The target was the TfoX C-terminal domain-containing protein.

Target sequence: MGTLAKLVNIGPTLEKQLEQVGITTPQELETVGSHEAWLRIKAIDPSACIMRLSALEGAIRGIRWHNLGTGAKAELSAFYHANKG

Starting binder sequence: SEDERTRRNIRGSVRAIRWILKQLKKTKDPKKRRQFRKTILQLIIGILKLMIKDPSPKLAKFYRRVRRFIVRVLKKLKQ

Backbone model:
């Protein structure tokens, strides 16, 4: 279990994908940000869903993705739809 | 603000495209290369849609730089 797996919302599958796209530490994830991290993952896994985007944002903020506020969820949804299609 | 959100989203897409271009230089598998190229084109389309949605004069210089970047990327994908 690596350093990323200590973050809230980050399970083994998401940790593996982050490492596959060159993000191995919580600091790197914070620097890259949820938007770019998610886009990198989508480049190697086209099935990446909005829940994975929410998990990344929550992990950066240190909160469970369920507890992201309505405004944050709306912003993430807008980003997701702009990049899905 | 809407302009700040648009700038942030486009910058994220630009950084992602740069990262994917680096992976293309390292990747020989034709299937992986085709998926990476497809993803870059999808990101470009997303950027163009954001520019149309937010035609703010305050973003004009930024948009010119991004359009030049897009042209360079498209030329690389043609090779």
């Amino acid at each position: 279990m690596g350093t990323l797996a200590k973050l809230v919302n980050i399970g083994p599958t998401l940790e593996k994908q982050l490492e596959q796209v060159g993000i191995t530490t919580p600091q790197e994830l914070e620097t890259v940000g949820s938007h770019e991290a998610w886009l990198r993952i989508k480049a190697i896994d086209p099935s990446a869903c909005i829940m994975r985007l929410s998990a990344l944002e929550g992990a950066i903020r240190g909160i469970r993705w369920h507890n992201l506020g309505t405004g944050a969820k709306a912003e993430l949804s807008a980003f997701y739809h702009a990049n899905k299609g | 603000s809407e302009d700040e959100r648009t700038r942030r989203n486009i910058r994220g897409s630009v950084r992602a495209i740069r990262w994917i271009l680096k992976q293309l230089k390292k990747t020989k598998d034709p299937k992986k290369r085709r998926q990476f190229r497809k993803t870059i084109l999808q990101l470009i389309i997303g950027i163009l849609k954001l520019m149309i949605k937010d035609p703010s004069p305050k973003l004009a210089k930024f948009y010119r730089r991004v359009r030049r970047f897009i042209v360079r990327v498209l030329k690389k994908l043609k090779q």

All structures and binding outcomes described here were computed predictions, untested by experiment.

The first candidate carried arginine in place of Ser13, a residue of binder helix 1 that only grazed target Leu39 and Asn83. Binding under this replacement was predicted to be severely impaired. The binder could no longer be placed reliably on the target, suggesting that a long, charged side chain did not fit there.

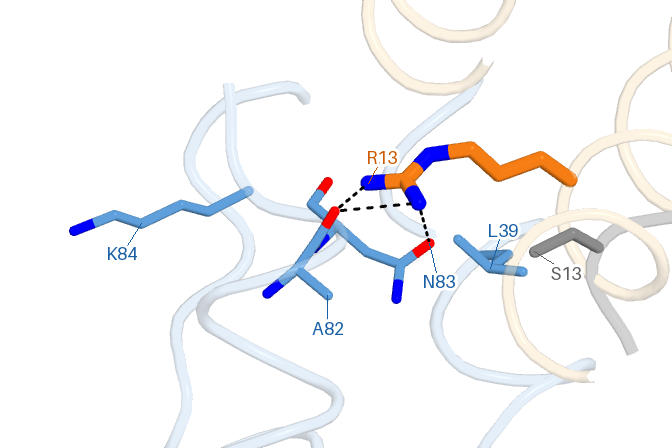
Arginine (orange) in place of binder Ser13 (gray), with target Leu39, Ala82, Asn83 and Lys84 (blue). Only one of the repeated predictions is pictured each time, with dashes for its possible hydrogen bonds; some don't hold up in repeat predictions, and the text doesn't count them.

Alanine in place of Leu43 shortened a helix 2 side chain that had rested against target Leu39. Following this replacement, the modelled complex showed greatly improved binding, and the candidate became the baseline. The alanine still reached Leu39, while binder Asn9 gained packing against target His35, binder Ala16 met target Glu36, and binder Gln35 hydrogen-bonded to the backbone of target Lys42. Although binder Arg8 lost its salt bridge to target Glu75, removing the leucine probably let the helices settle more snugly.

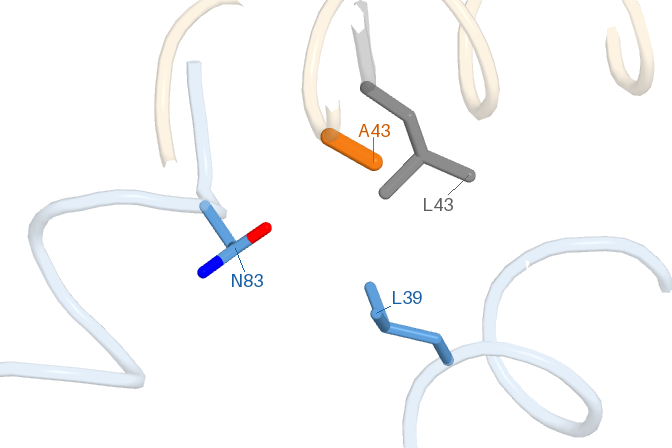
Alanine in place of binder Leu43, with target Leu39 and Asn83.

The next candidate had isoleucine in place of binder Ala43, which touched target Leu39. With isoleucine, the predicted complex seemed about as tightly bound, and alanine was retained. The Leu39 contact persisted, binder Asn9 gained contact with target Phe79, and binder Gln35 lost its hydrogen bond. Since isoleucine is as large as leucine, shape apparently mattered more here than volume.

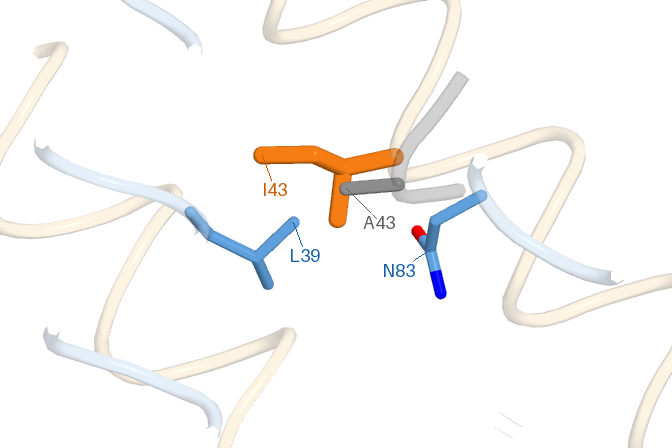
Isoleucine in place of binder Ala43, with target Leu39 and Asn83.

Leucine in place of Ala16 enlarged a helix 1 residue lying against target Glu36 and Leu39. For a binder carrying it, affinity was predicted to fall sharply. No dependable bound arrangement emerged, probably because the helix approached the target too closely to accommodate leucine.

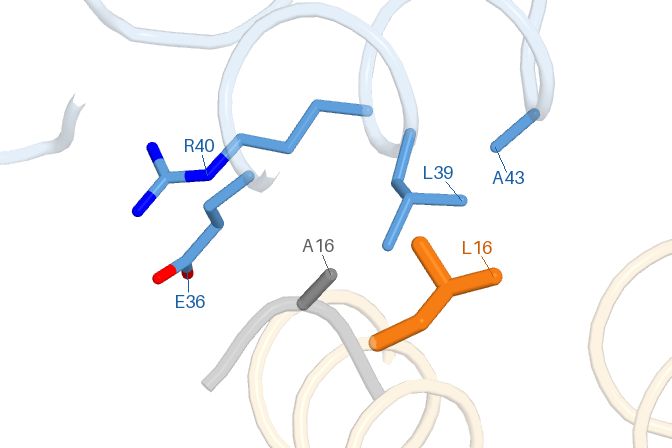
Leucine in place of binder Ala16, with target Glu36, Leu39, Arg40 and Ala43.

Tyrosine in place of Trp19 changed the helix 1 ring that covered target Val21 and Arg40. Predicted binding under this replacement was impaired. Tyrosine kept both contacts and added a hydrogen bond to the Val21 backbone, so the broader surface of tryptophan was presumably worth more than that bond.

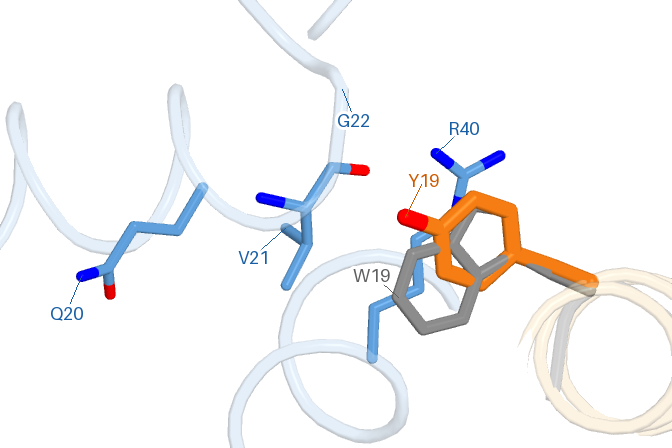
Tyrosine in place of binder Trp19, with target Val21 and Arg40.

Aspartate in place of Gly46 added a side chain where helix 2 skimmed target Ala82 and Asn83. After this replacement, the complex showed much poorer computed binding. The aspartate pressed against both residues, and binder Gln42 lost its hydrogen bond to target Lys42. Crowding and the cost of stripping water from a carboxylate were both plausible causes.

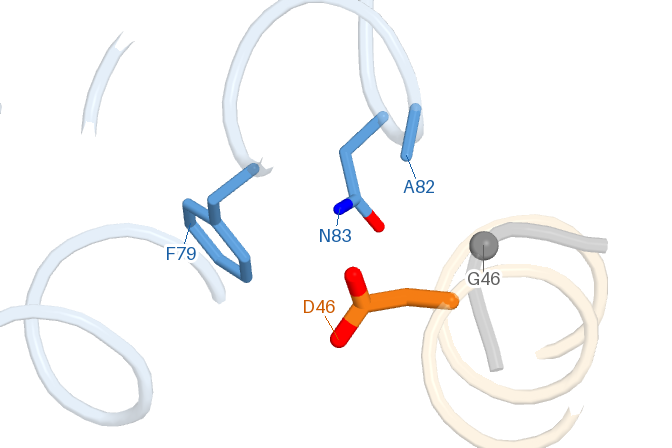
Aspartate in place of binder Gly46, with target Phe79, Ala82 and Asn83.

Another candidate had threonine in place of binder Ser13, then in marginal contact with target Leu39, Phe79 and Asn83. With threonine, the modelled complex seemed about as tightly bound, and serine stayed. Threonine packed against Leu39, binder Arg8 paired with target Glu75, and binder Asn9 met Phe79. One extra methyl group appeared tolerable, though the added contacts brought no clear benefit.

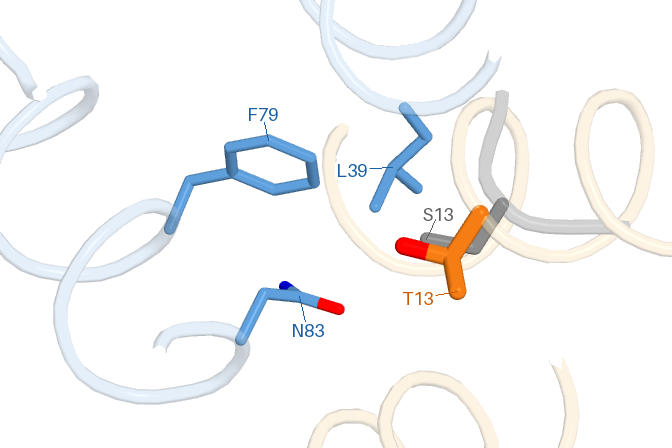
Threonine in place of binder Ser13, with target Leu39, Phe79 and Asn83.

Arginine in place of Gln42 altered a helix 2 residue that hydrogen-bonded to target Lys42 and touched target Gly85. When the binder carried it, predicted affinity rose, and this candidate became the baseline. The arginine lay against target Asn83, binder Gln35 reached target Ala43, and binder Lys38 reached Gly85, while binder Asn9 lost its hydrogen bond to target His35. The gain may have come from better seating of helix 2, as no new salt bridge appeared.

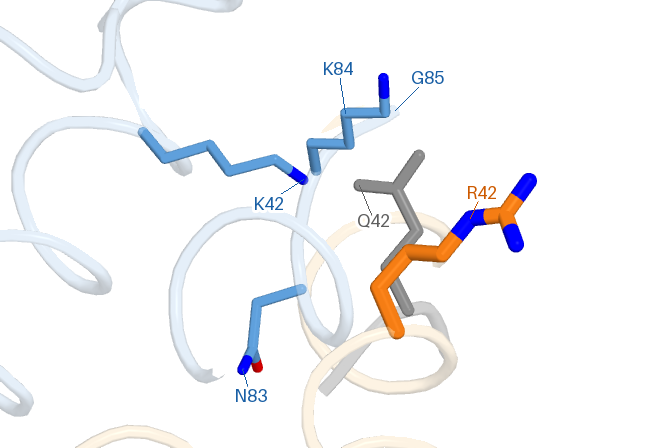
Arginine in place of binder Gln42, with target Lys42, Asn83, Lys84 and Gly85.

Leucine was then put in place of binder Ser13, which lightly brushed target Leu39 and Phe79. Binding under this replacement was computed to be strongly impaired. Leucine engaged Phe79, but binder Ala43 parted from target Leu39 and binder Lys49 from target Ala82. Together with the arginine and threonine results, this suggested room for only a small residue.

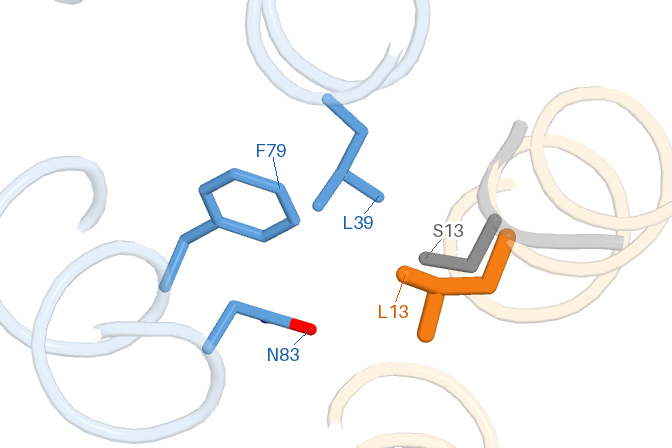
Leucine in place of binder Ser13, with target Leu39, Phe79 and Asn83.

Arginine in place of Asn9 lengthened a helix 1 residue that touched target His35 and hydrogen-bonded to target Glu75. Following this replacement, the complex showed impaired predicted binding. Arginine kept the His35 contact, and both it and binder Arg5 formed salt bridges with Glu75. These contacts did not explain the decline.

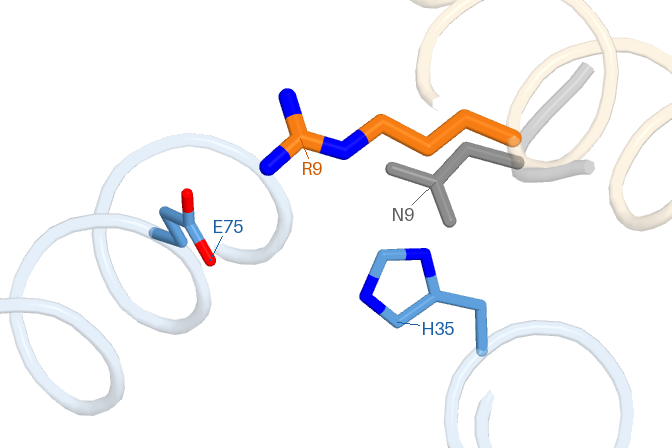
Arginine in place of binder Asn9, with target His35 and Glu75.

Leucine in place of Ile20 moved the branch point of a helix 1 side chain resting on target Ala43. With leucine, the modelled complex seemed far more loosely bound. The new residue scarcely reached that alanine, and binder Lys38 and Ala43 lost their contacts with target Gly85 and Leu39, respectively. Contacts around target His35 and Glu75 also rearranged. The fit probably depended on the shape of isoleucine.

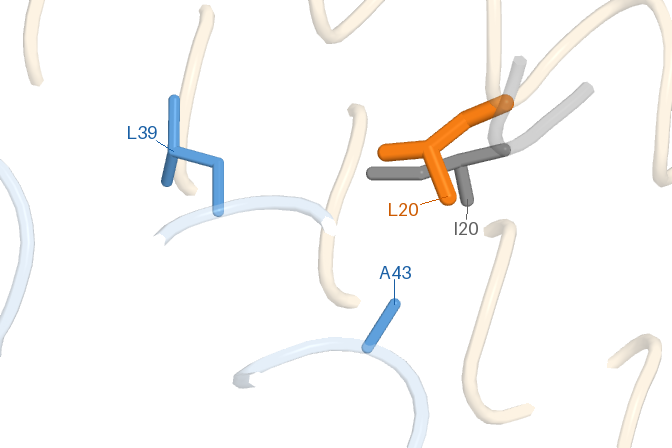
Leucine in place of binder Ile20, with target Leu39 and Ala43.

The next candidate had leucine in place of Arg15, a helix 1 residue that lay along target Glu36, formed a salt bridge with it and hydrogen-bonded to the backbone of target Val32. Affinity was predicted to fall for a binder carrying this replacement. Leucine still touched Glu36 but could make neither polar interaction, the likely cause, and binder Gln35, Lys38 and Arg42 also lost packing.

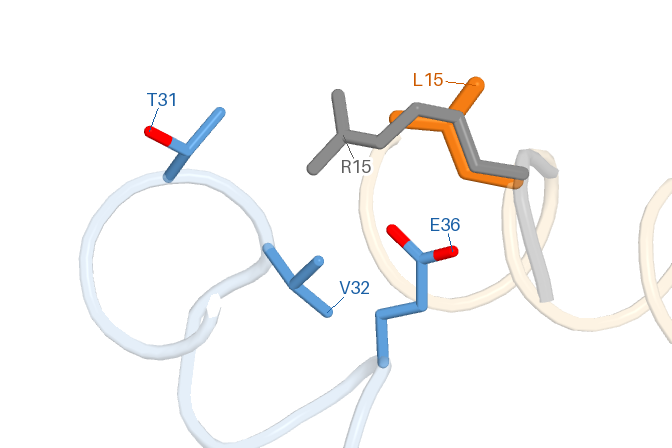
Leucine in place of binder Arg15, with target Thr31, Val32 and Glu36.

Asparagine in place of Phe36 put an amide where a helix 2 ring had covered target Ala43. Modelled binding under this replacement was greatly impaired. Asparagine made only glancing contact with the alanine and was presumably too short and polar for this nonpolar patch.

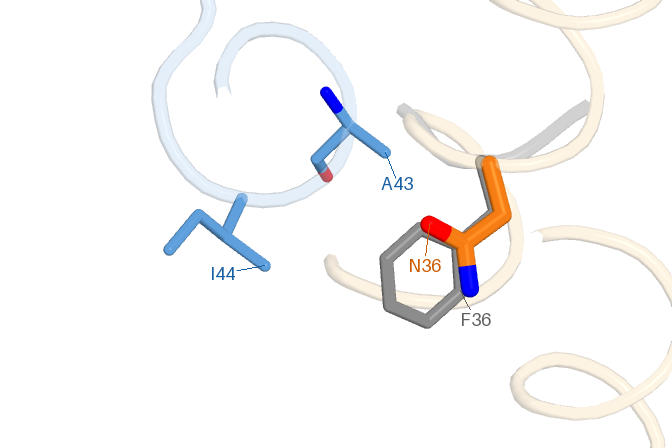
Asparagine in place of binder Phe36, with target Ala43 and Ile44.

Tryptophan in place of Thr39 enlarged a helix 2 residue set against target Lys42 and Ala43. Following this replacement, the complex showed far weaker predicted binding. The position of the binder became uncertain, most likely because the indole ring could not fit in the space that threonine had occupied.

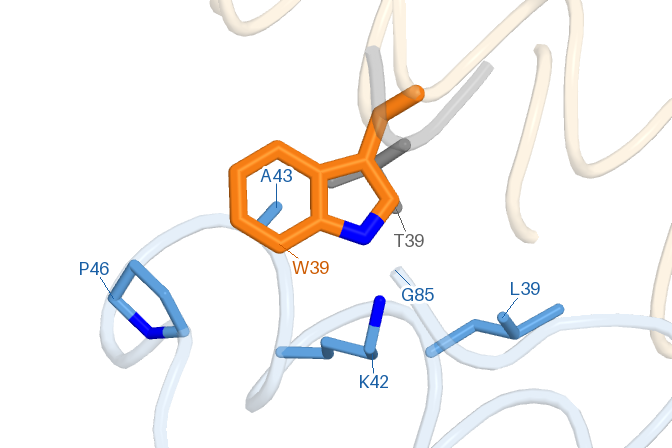
Tryptophan in place of binder Thr39, with target Leu39, Lys42, Ala43 and Pro46.

Serine in place of binder Thr39 removed a methyl group from the same contact with target Lys42 and Ala43. With serine, the computed complex seemed more loosely bound. Serine touched only the alanine, binder Gln35 shifted its hydrogen bond from the backbone of target Lys42 to that of target Ala43, and binder Lys38 left target Gly85. Threonine appeared to match a space that serine underfilled and tryptophan overfilled.

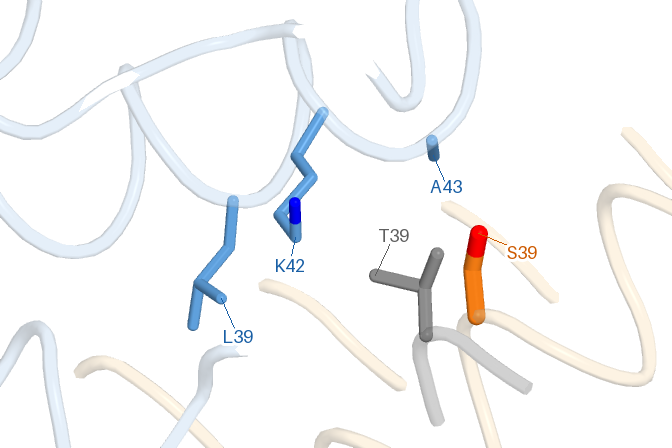
Serine in place of binder Thr39, with target Leu39, Lys42 and Ala43.

Methionine was put in place of binder Asn9, which touched target His35 and hydrogen-bonded to target Glu75. For a binder carrying it, expected affinity rose, and the candidate became the baseline. Methionine spanned target His35, Glu75 and Phe79. Binder Arg5 and Arg8 engaged Glu75 and binder Leu50 met target Ala82, although binder Gln35, Lys38 and Ala43 lost some packing. A flexible, nonpolar chain probably suited this partly aromatic surface better than asparagine or arginine did.

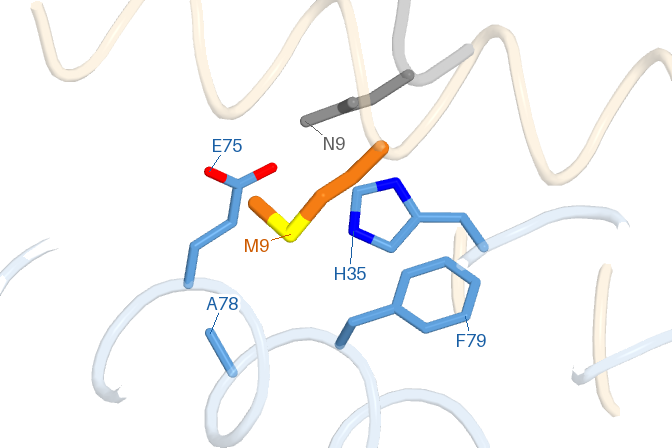
Methionine in place of binder Asn9, with target His35, Glu75, Ala78 and Phe79.

Leucine in place of binder Ala43 restored the starting residue where alanine now only grazed target Leu39 and Asn83. Binding under this replacement was predicted to be impaired. Leucine made firmer contact with Leu39, but binder Ala16 separated from target Glu36, and binder Gln35 lost its hold on target Lys42 and Pro46. As before, the shape of leucine seemed to hinder contacts elsewhere.

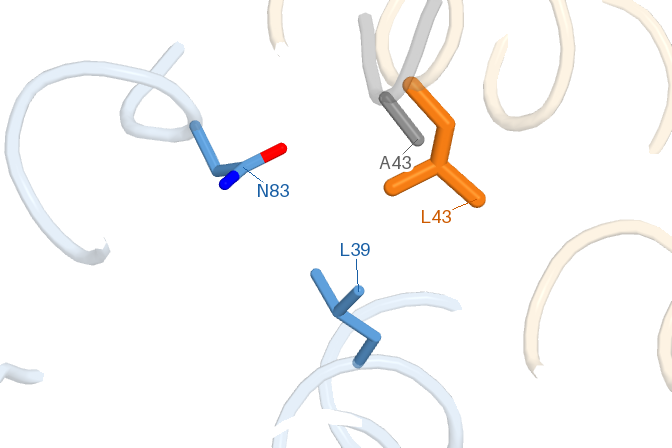
Leucine in place of binder Ala43, with target Leu39 and Asn83.

Tryptophan was put in place of binder Arg42, which in this baseline made only faint contact with target Lys42 and the stretch from Ala82 to Gly85. Following this replacement, the modelled complex showed essentially unchanged binding, and arginine was kept. Tryptophan rested on Gly85, suggesting that this position had room for large side chains of quite different chemistry.

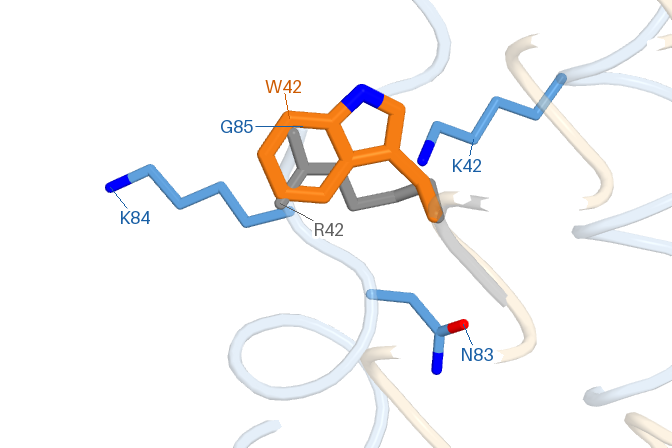
Tryptophan in place of binder Arg42, with target Lys42, Asn83, Lys84 and Gly85.

The best design overall carried methionine in place of Asn9, arginine in place of Gln42 and alanine in place of Leu43. It was predicted to bind far better than the starting binder, and its interface was modelled with confidence.

Final binder sequence: SEDERTRRMIRGSVRAIRWILKQLKKTKDPKKRRQFRKTILRAIIGILKLMIKDPSPKLAKFYRRVRRFIVRVLKKLKQ

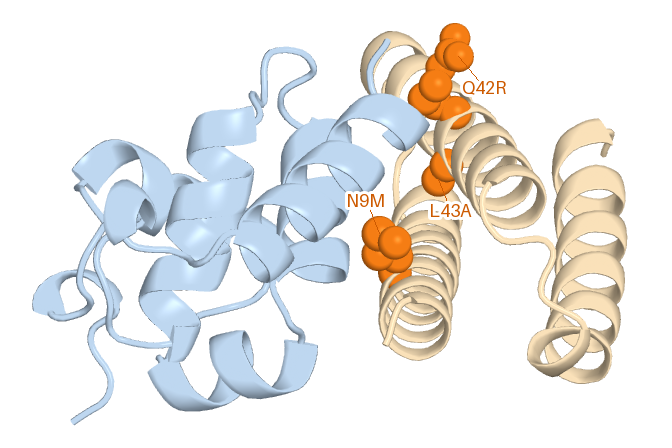
The final complex, with the target in pale blue, the binder in pale orange and the side chains that differ from the start as orange spheres.

On binder helix 1, the predictions favored methionine at position 9 against target His35, Glu75 and Phe79, arginine at 15 to pair with target Glu36, the broad ring of tryptophan at 19 over target Val21 and Arg40, and isoleucine at 20 against target Ala43. On helix 2, they favored phenylalanine at 36 and threonine at 39 around that same target alanine. Binder position 42 did about equally well with arginine or tryptophan, and position 43 with alanine or isoleucine.

Where the helices ran close to the target, the predictions favored small binder residues: serine or threonine at 13, alanine at 16 and glycine at 46. They argued against bulk at 13, 16 or 39, aspartate at 46, leucine at 15, 20 or 43, smaller side chains at 19, 36 or 39, and arginine at 9, despite the salt bridges that came with it.